A binder for this site on a putative bacterial PIN-family toxin, a component of a toxin-antitoxin system, faces a mixed chemical problem. Helices carrying both charged and nonpolar side chains lie beside a strand with exposed backbone groups, and any polar group that is covered needs a partner to replace water. All structures and binding effects here are computed rather than measured.

Target: MKIVLDTNVLISSILIEGSITDIALTKAEKYHDILCSDKIYGELVKALMLPKFDKYISRYRRKKFMESFENRATFVKVEEVINACRDPKDNMFLELAVSAKADLIITGDKDLLELNPFRGTQIISPKEFIEQI

Starting nanobody: QVQLQESGGGLVQAGGSLRLSCAASGSVSEILSAGWYRQAPGKQRELVAHSGILGGLKYADSVKGRFTISRDNAKNTVYLQMNSLKPEDTAVYYCNAKVYLSDGYSRHYWGQGTQVTVSS

Co-folded model of the target and the binder:
Amino acid sequence: MKIVLDTNVLISSILIEGSITDIALTKAEKYHDILCSDKIYGELVKALMLPKFDKYISRYRRKKFMESFENRATFVKVEEVINACRDPKDNMFLELAVSAKADLIITGDKDLLELNPFRGTQIISPKEFIEQI
Amino acid sequence: QVQLQESGGGLVQAGGSLRLSCAASGSVSEILSAGWYRQAPGKQRELVAHSGILGGLKYADSVKGRFTISRDNAKNTVYLQMNSLKPEDTAVYYCNAKVYLSDGYSRHYWGQGTQVTVSS
Repeated sequence: MKIVLDTNVLISSILIEGSITDIALTKAEKYHDILCSDKIYGELVKALMLPKFDKYISRYRRKKFMESFENRATFVKVEEVINACRDPKDNMFLELAVSAKADLIITGDKDLLELNPFRGTQIISPKEFIEQI
Repeated sequence: QVQLQESGGGLVQAGGSLRLSCAASGSVSEILSAGWYRQAPGKQRELVAHSGILGGLKYADSVKGRFTISRDNAKNTVYLQMNSLKPEDTAVYYCNAKVYLSDGYSRHYWGQGTQVTVSS
């Protein structure tokens, strides 16, 4: 399946080994096609390198995570403009999903989850992904 | 169809320099990331240099300060400038690139390799 991961799911996955988001990311990497866009990747790198994470995860481990993700993800040029989210920063996940005809968006964000389904893309939680996919 | 073609290899004396080029052709709209790898006889292929999607650079410890990776996105070409070459740099050098295809999706490709031989 073609999968879009919310940046918060990605960040959460490296904060706590064995967490729901870590398990979801591992499953997505092993069995599915993880999609990304230039915009999502840029925001992920910016968010992950924030000083607030220095006390939880070393810069070295964060850089290695980003290198691995960059290598494994399929990048897609986004051609859609979508204005559906309460937080405009979240529109990029919908834009990628529609542009790529993604099967899933995996997010814990209730505002995104409430848009399920969005133009043939299912929007589900990490827990639902682990249990049902 | 996409092809990566390396060039610029050859025989050089220790202490010399070479510049490798890797040109992407075919249904390529742009290069997202690229790297140079090398394989000496009887050894595993190893990363030499990598230029990431956001321009981050990574080098093997054995080549730091001597090798420089660069890109010319207008020409869909990746370069490896190799200075102060040593006999242990002798290997087949391979280009790997993640490129956007004309359909808007990215894919990894490998070149066929170019021989670099450094004589003492």

Residues are numbered sequentially along each chain, not by an antibody convention. Mutations are always in the binder, and the starting nanobody is the first running best.

## Mutant 1: S106→V

With S106→V in place, the binder is predicted to fall far below the running best. S106, in CDR3, rests against target F75 and hydrogen-bonds to its backbone through both main chain and side chain. The mutant cannot be placed reliably, perhaps because valine removes the hydroxyl and adds bulk beside the strand.

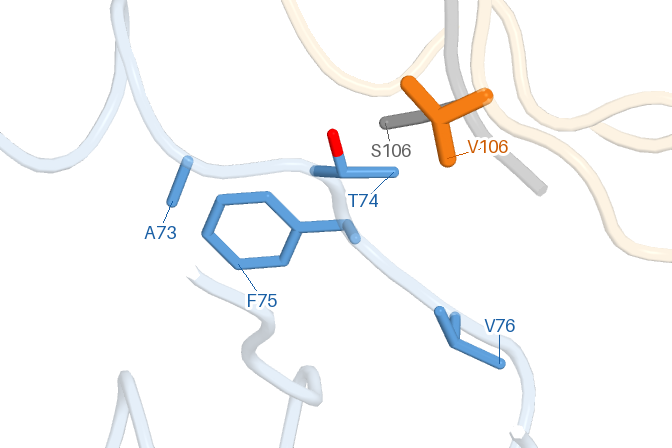
S106→V overlaid on the earlier pose near target A73 to V76, with the old side chain gray, the new one orange and target residues blue, as in all close-ups. The close-ups each come from a single predicted structure, whose polar contacts are dashed; some don't hold up in repeat predictions, and the text doesn't count them.

## Mutant 2: Y100→E

For Y100→E, the computed verdict on binding is strongly unfavorable. The CDR3 tyrosine hydrogen-bonds to target D38 and lies against D38, F75, V76 and K77. No dependable binding geometry emerges, but glutamate would give up the ring and bring negative charge toward an aspartate.

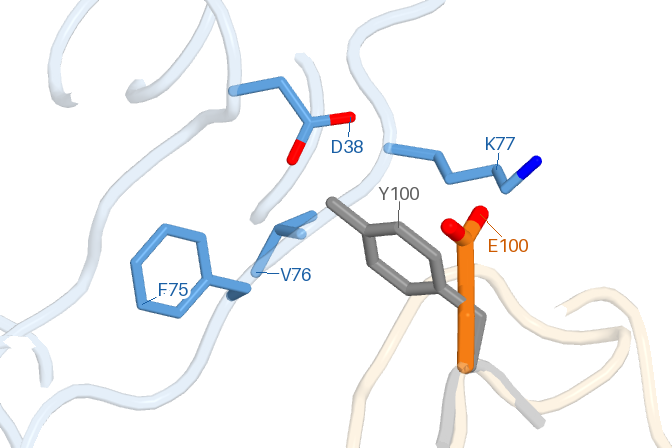
Y100→E overlaid on the earlier pose, with target D38, F75, V76 and K77.

## Mutant 3: I53→L and K98→L

The I53→L, K98→L variant is expected to bind far less strongly than the running best. I53, in CDR2, nestles against target Y41, E70 and F75, while K98, in CDR3, hydrogen-bonds to the backbone of E70, N71 and A73. Leucine reshapes the first side chain and removes the amine from the second. The new pose is uncertain, and either change could be responsible.

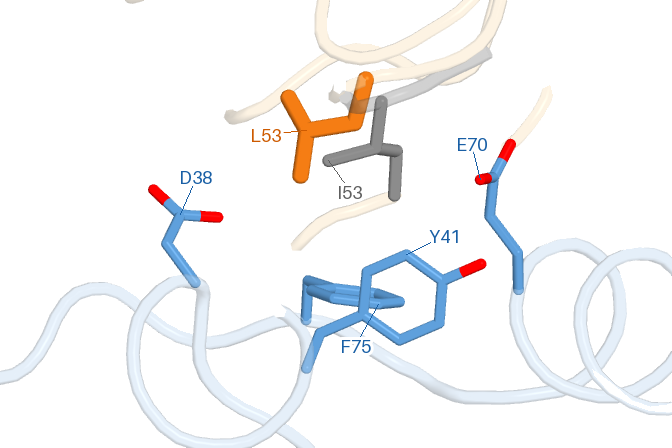
I53→L overlaid on the earlier pose, with target D38, Y41, E70 and F75.

## Mutant 4: Y100→L and G104→S

With Y100→L and G104→S, the modelled binder underperforms the running best by a wide margin and has no reliable placement. Leucine lacks the ring and the hydroxyl that reaches target D38. G104, in CDR3, pairs its backbone with that of target K77, and serine might constrain this turn of the chain. The effects cannot be separated.

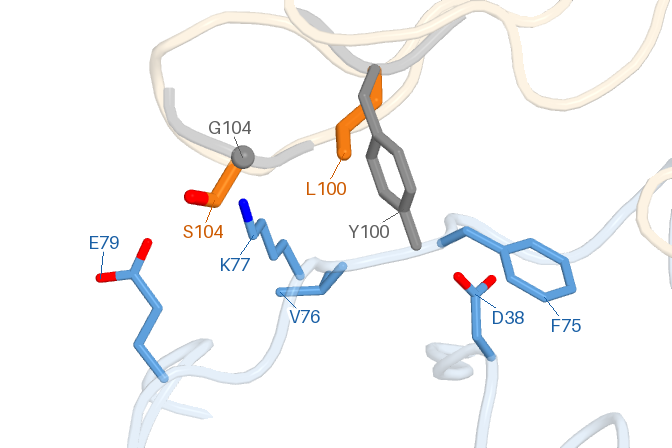
Y100→L and G104→S, with target D38, F75, V76, K77 and E79.

## Mutant 5: G104→Y

The prediction for G104→Y is unfavorable. The backbone bond to target K77 survives, and the tyrosine adds contact with K77 and E79, including a hydrogen bond to the latter. Binder K58 also settles against target E67. These gains do not explain the decline, though the loop may prefer the conformational freedom of glycine.

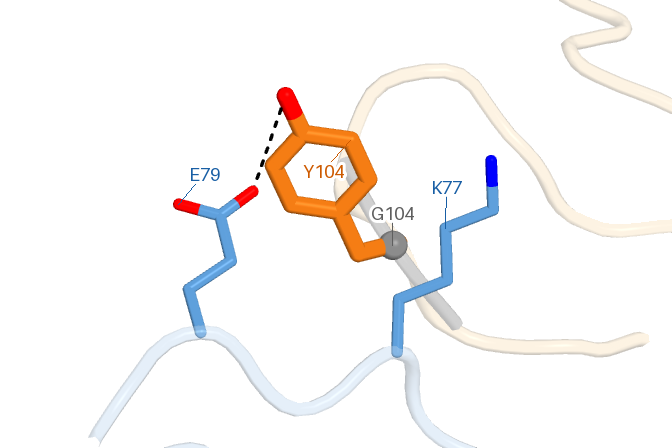
G104→Y, with target K77 and E79.

## Mutant 6: S33→G and Y100→E

The S33→G, Y100→E variant is computed to bind much more weakly than the running best, with its position unresolved. S33, in CDR1, only grazes target E70. Y100→E alone already gives a large predicted loss, so glycine offers no evident rescue and its own effect remains unknown.

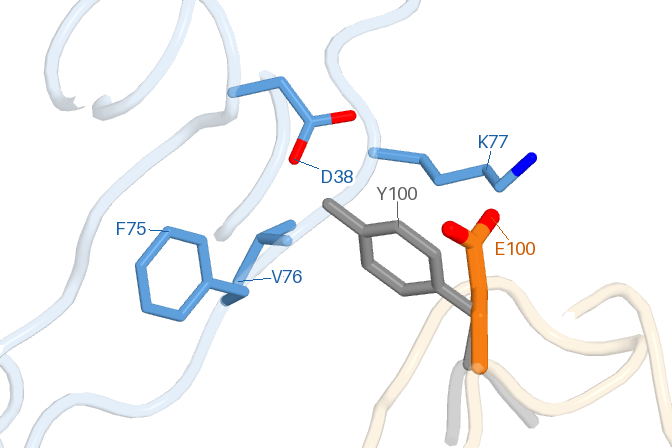
Y100→E overlaid on the earlier pose, with target D38, F75, V76 and K77.

## Mutant 7: E30→R and I53→T

With E30→R and I53→T, predicted binding drops far below that of the running best. E30, in CDR1, forms a salt bridge with target K77, which arginine would be expected to repel. Threonine offers less nonpolar surface than isoleucine to target Y41 and F75. Both are plausible causes, and there is no trustworthy pose to distinguish them.

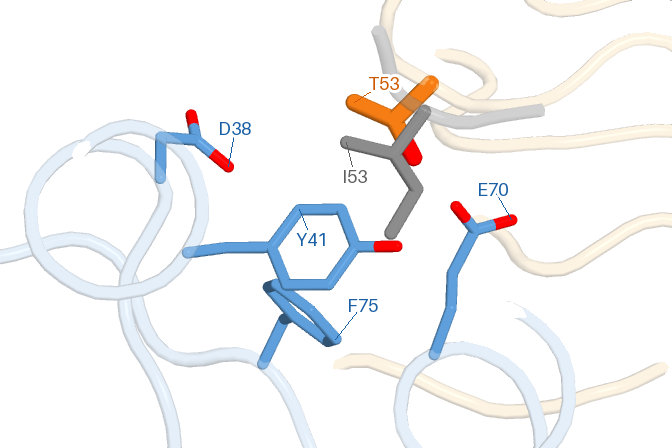
I53→T overlaid on the earlier pose, with target D38, Y41, E70 and F75.

## Mutant 8: S29→D and E30→S

For S29→D with E30→S, the computed effect is neutral. The salt bridge to target K77 moves one position along CDR1: D29 takes it up where serine had made little contact, and S30 now merely brushes the lysine. An acid at either position seems able to serve. The running best is unchanged.

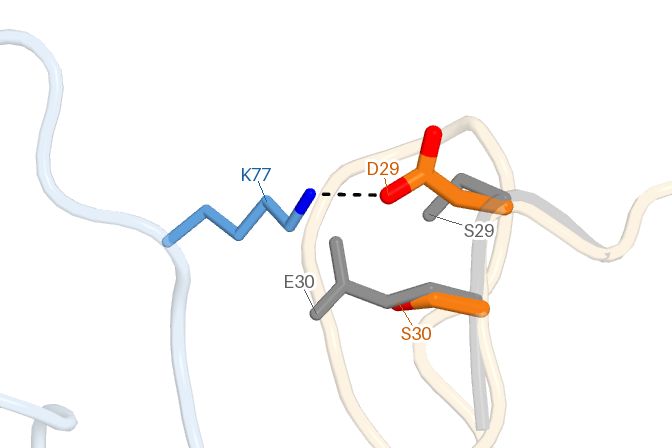
S29→D and E30→S, with target K77.

## Mutant 9: S33→T and H108→N

The S33→T, H108→N variant is predicted to bind more strongly than the running best. Threonine, with its extra methyl, sits against target E70, which serine scarcely reached. N108, in CDR3, keeps the histidine's hydrogen bonds to the side chain and backbone of target N71.

Nearby, binder H50 gains a hydrogen bond to E70, binder L54 meets target G42, and binder K98 leans on N71 while losing its bond to the E70 backbone. The fit along the helices may be closer, though neither mutation can be credited alone. Both are carried forward.

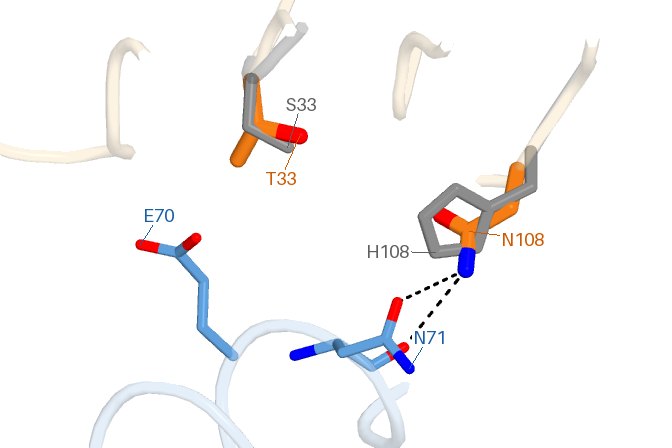
S33→T and H108→N, with target E70 and N71.

## Mutant 10: H50→I and S106→V

With H50→I and S106→V, the binder is expected to lag far behind the new running best, and its pose is unreliable. Isoleucine in CDR2 cannot make the histidine's hydrogen bond to target E70. However, S106→V has already caused a large predicted loss alone, so this says little about position 50.

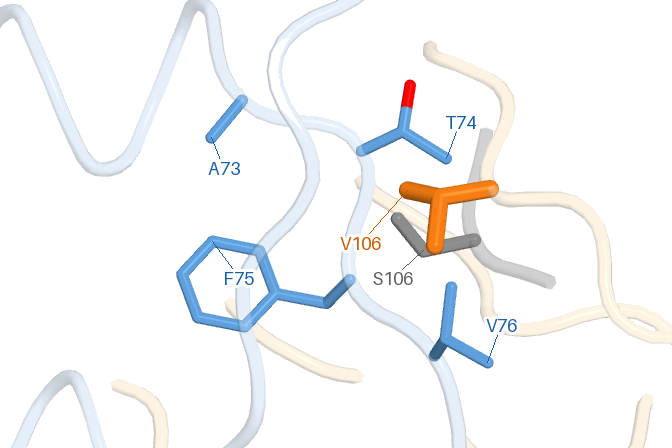
S106→V overlaid on the earlier pose, with target A73 to V76.

## Mutant 11: S29→D

S29→D alone is computed to be neutral. The aspartate again forms a salt bridge with target K77, this time with binder E30 retained. A second acid may add little once the lysine has a partner, and the mutation is not kept.

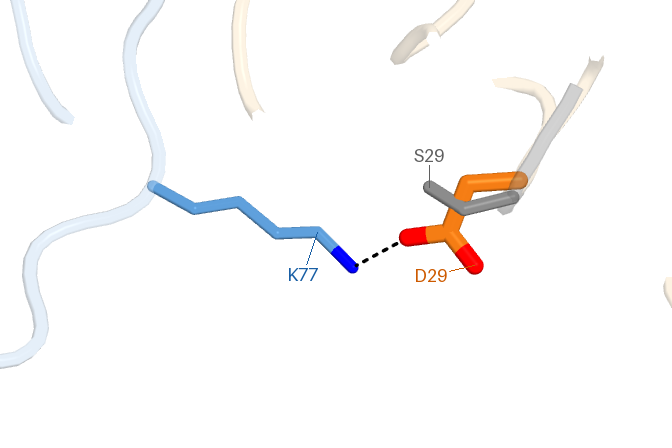
S29→D, with target K77.

## Mutant 12: Y105→F

The Y105→F variant is modelled to bind more strongly than the running best. This CDR3 tyrosine lies against target V76 and A100 and hydrogen-bonds to the A100 backbone. Phenylalanine gives up that bond, keeps the nonpolar contacts and also reaches target T74. The hydroxyl may cost more to desolvate than its bond repays, or may hold the ring away from a better seat. F105 joins T33 and N108 in the running best.

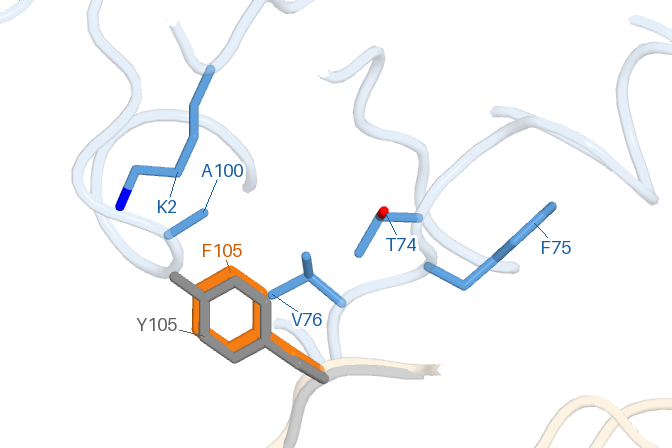
Y105→F, with target K2, T74, F75, V76 and A100.

## Mutant 13: I53→T and S106→D

With I53→T and S106→D, the binder is predicted to trail the running best by a long way. Threonine would thin the nonpolar contact with target Y41 and F75. Aspartate, although polar, normally cannot donate a side-chain hydrogen bond as serine can, and would put charge beside the F75 backbone. The pose is uncertain and neither change is isolated.

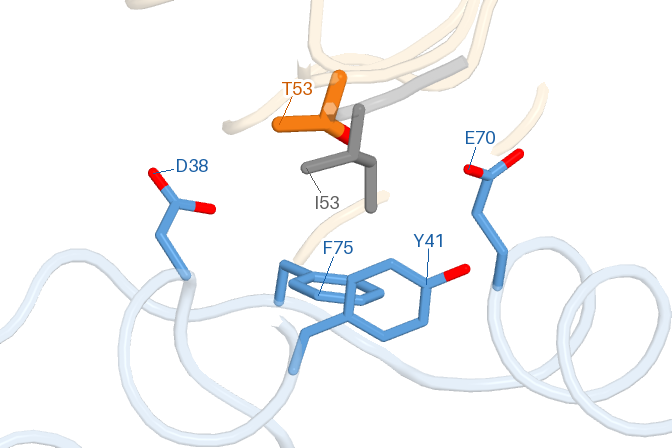
I53→T overlaid on the earlier pose, with target D38, Y41, E70 and F75.

## Mutant 14: S29→T and K58→L

For S29→T with K58→L, the modelled effect is unfavorable. In the running best, S29 hydrogen-bonds to target K77, and K58, in CDR2, forms a salt bridge with target E67 despite lying near the like-charged K64. Both bonds disappear, and binder E30 no longer lies snugly against K77. Relief from the repulsion apparently does not offset the combined losses.

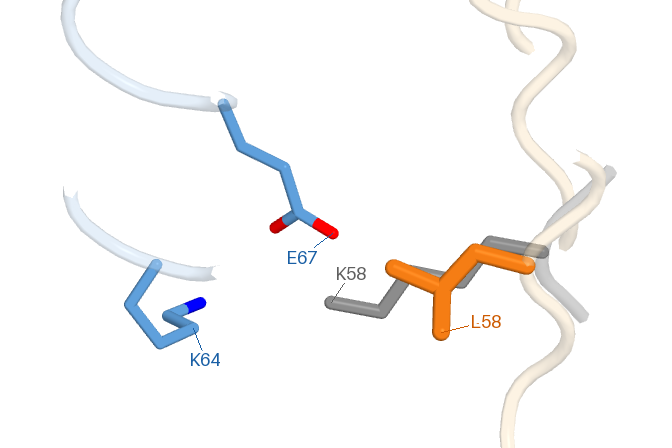
K58→L, with target K64 and E67.

## Mutant 15: S106→L

The S106→L variant is expected to bind far more weakly than the running best, and cannot be positioned with confidence. Like valine, leucine is larger than serine and offers no side-chain bond to the backbone of target F75. Every replacement tried here is consistent with a need for a small hydrogen-bond donor.

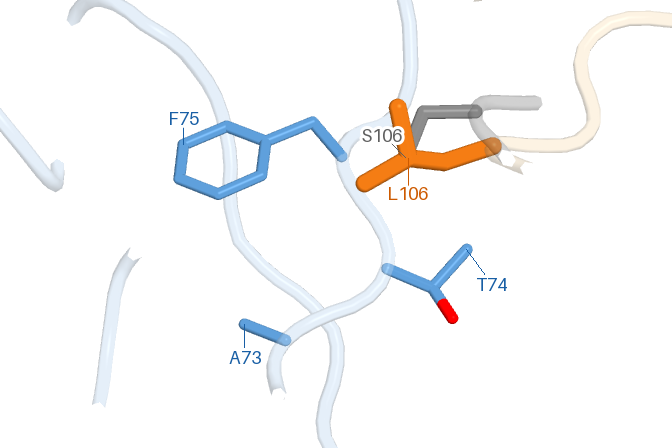
S106→L overlaid on the earlier pose, with target A73, T74 and F75.

## Mutant 16: I53→K and Y100→F

With I53→K and Y100→F, the binder is computed to underperform the running best. K53 keeps the isoleucine's contacts, including a backbone hydrogen bond to target E70, and adds a salt bridge to target D38. F100 stays against F75, V76 and K77 but cannot bond to D38, and the fit of binder E30 against K77 loosens. The aspartate thus changes partners, in what seems an uneven exchange, though either mutation may carry the cost.

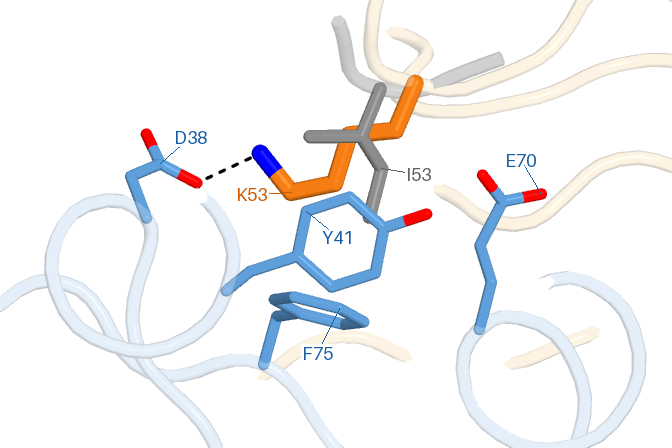
I53→K, with target D38, Y41, E70 and F75.

## Mutant 17: Y100→W and G104→N

The Y100→W, G104→N variant is predicted to bind less strongly than the running best. Tryptophan stays against target V76 and K77 but loses the F75 contact and the D38 hydrogen bond. N104 keeps the backbone bond to K77, leans on that residue and hydrogen-bonds to target E79, while binder E30 again loses close contact with K77. Either mutation could contribute, although only variants with an aromatic residue at 100 retain a credible pose.

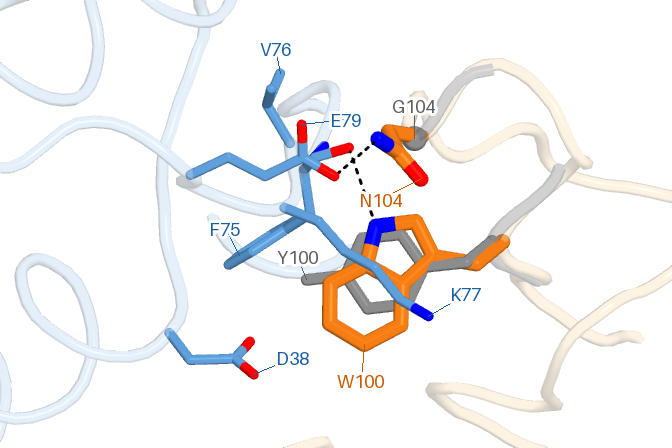
Y100→W and G104→N, with target D38, F75, V76, K77 and E79.

## What the target wants from a binder

The best design overall is mutant 12, which carries S33→T, H108→N and Y105→F. Its modelled interface is confident, and it is predicted to bind far better than the starting nanobody.

Final nanobody: QVQLQESGGGLVQAGGSLRLSCAASGSVSEILTAGWYRQAPGKQRELVAHSGILGGLKYADSVKGRFTISRDNAKNTVYLQMNSLKPEDTAVYYCNAKVYLSDGFSRNYWGQGTQVTVSS

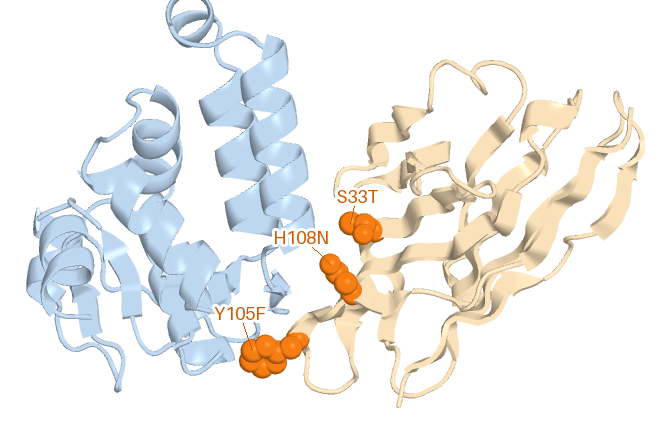
The whole final complex, with the target pale blue, the binder pale orange and side chains that differ from the start as orange spheres.

The predictions favor a CDR3 that follows the target backbone from F75 to K77, with glycine at 104 and a small hydroxyl side chain at 106. They favor tyrosine at 100, where the hydroxyl meets target D38, but phenylalanine at 105, against target T74, V76 and A100.

Along the helices, the preferred design places nonpolar I53 and L54 against target Y41, T33 and H50 at E70, K98 and N108 at N71, and K58 opposite E67. These assignments are less certain, since none is tested alone. One CDR1 acid, at 29 or 30, appears sufficient for target K77.

The clearest things to avoid, by these predictions, are larger nonpolar residues at 106, glutamate at 100 and a bulky ring at 104. Added hydrogen bonds and salt bridges do not by themselves improve predicted binding, and seem to matter less than preserving the close fit along the strand.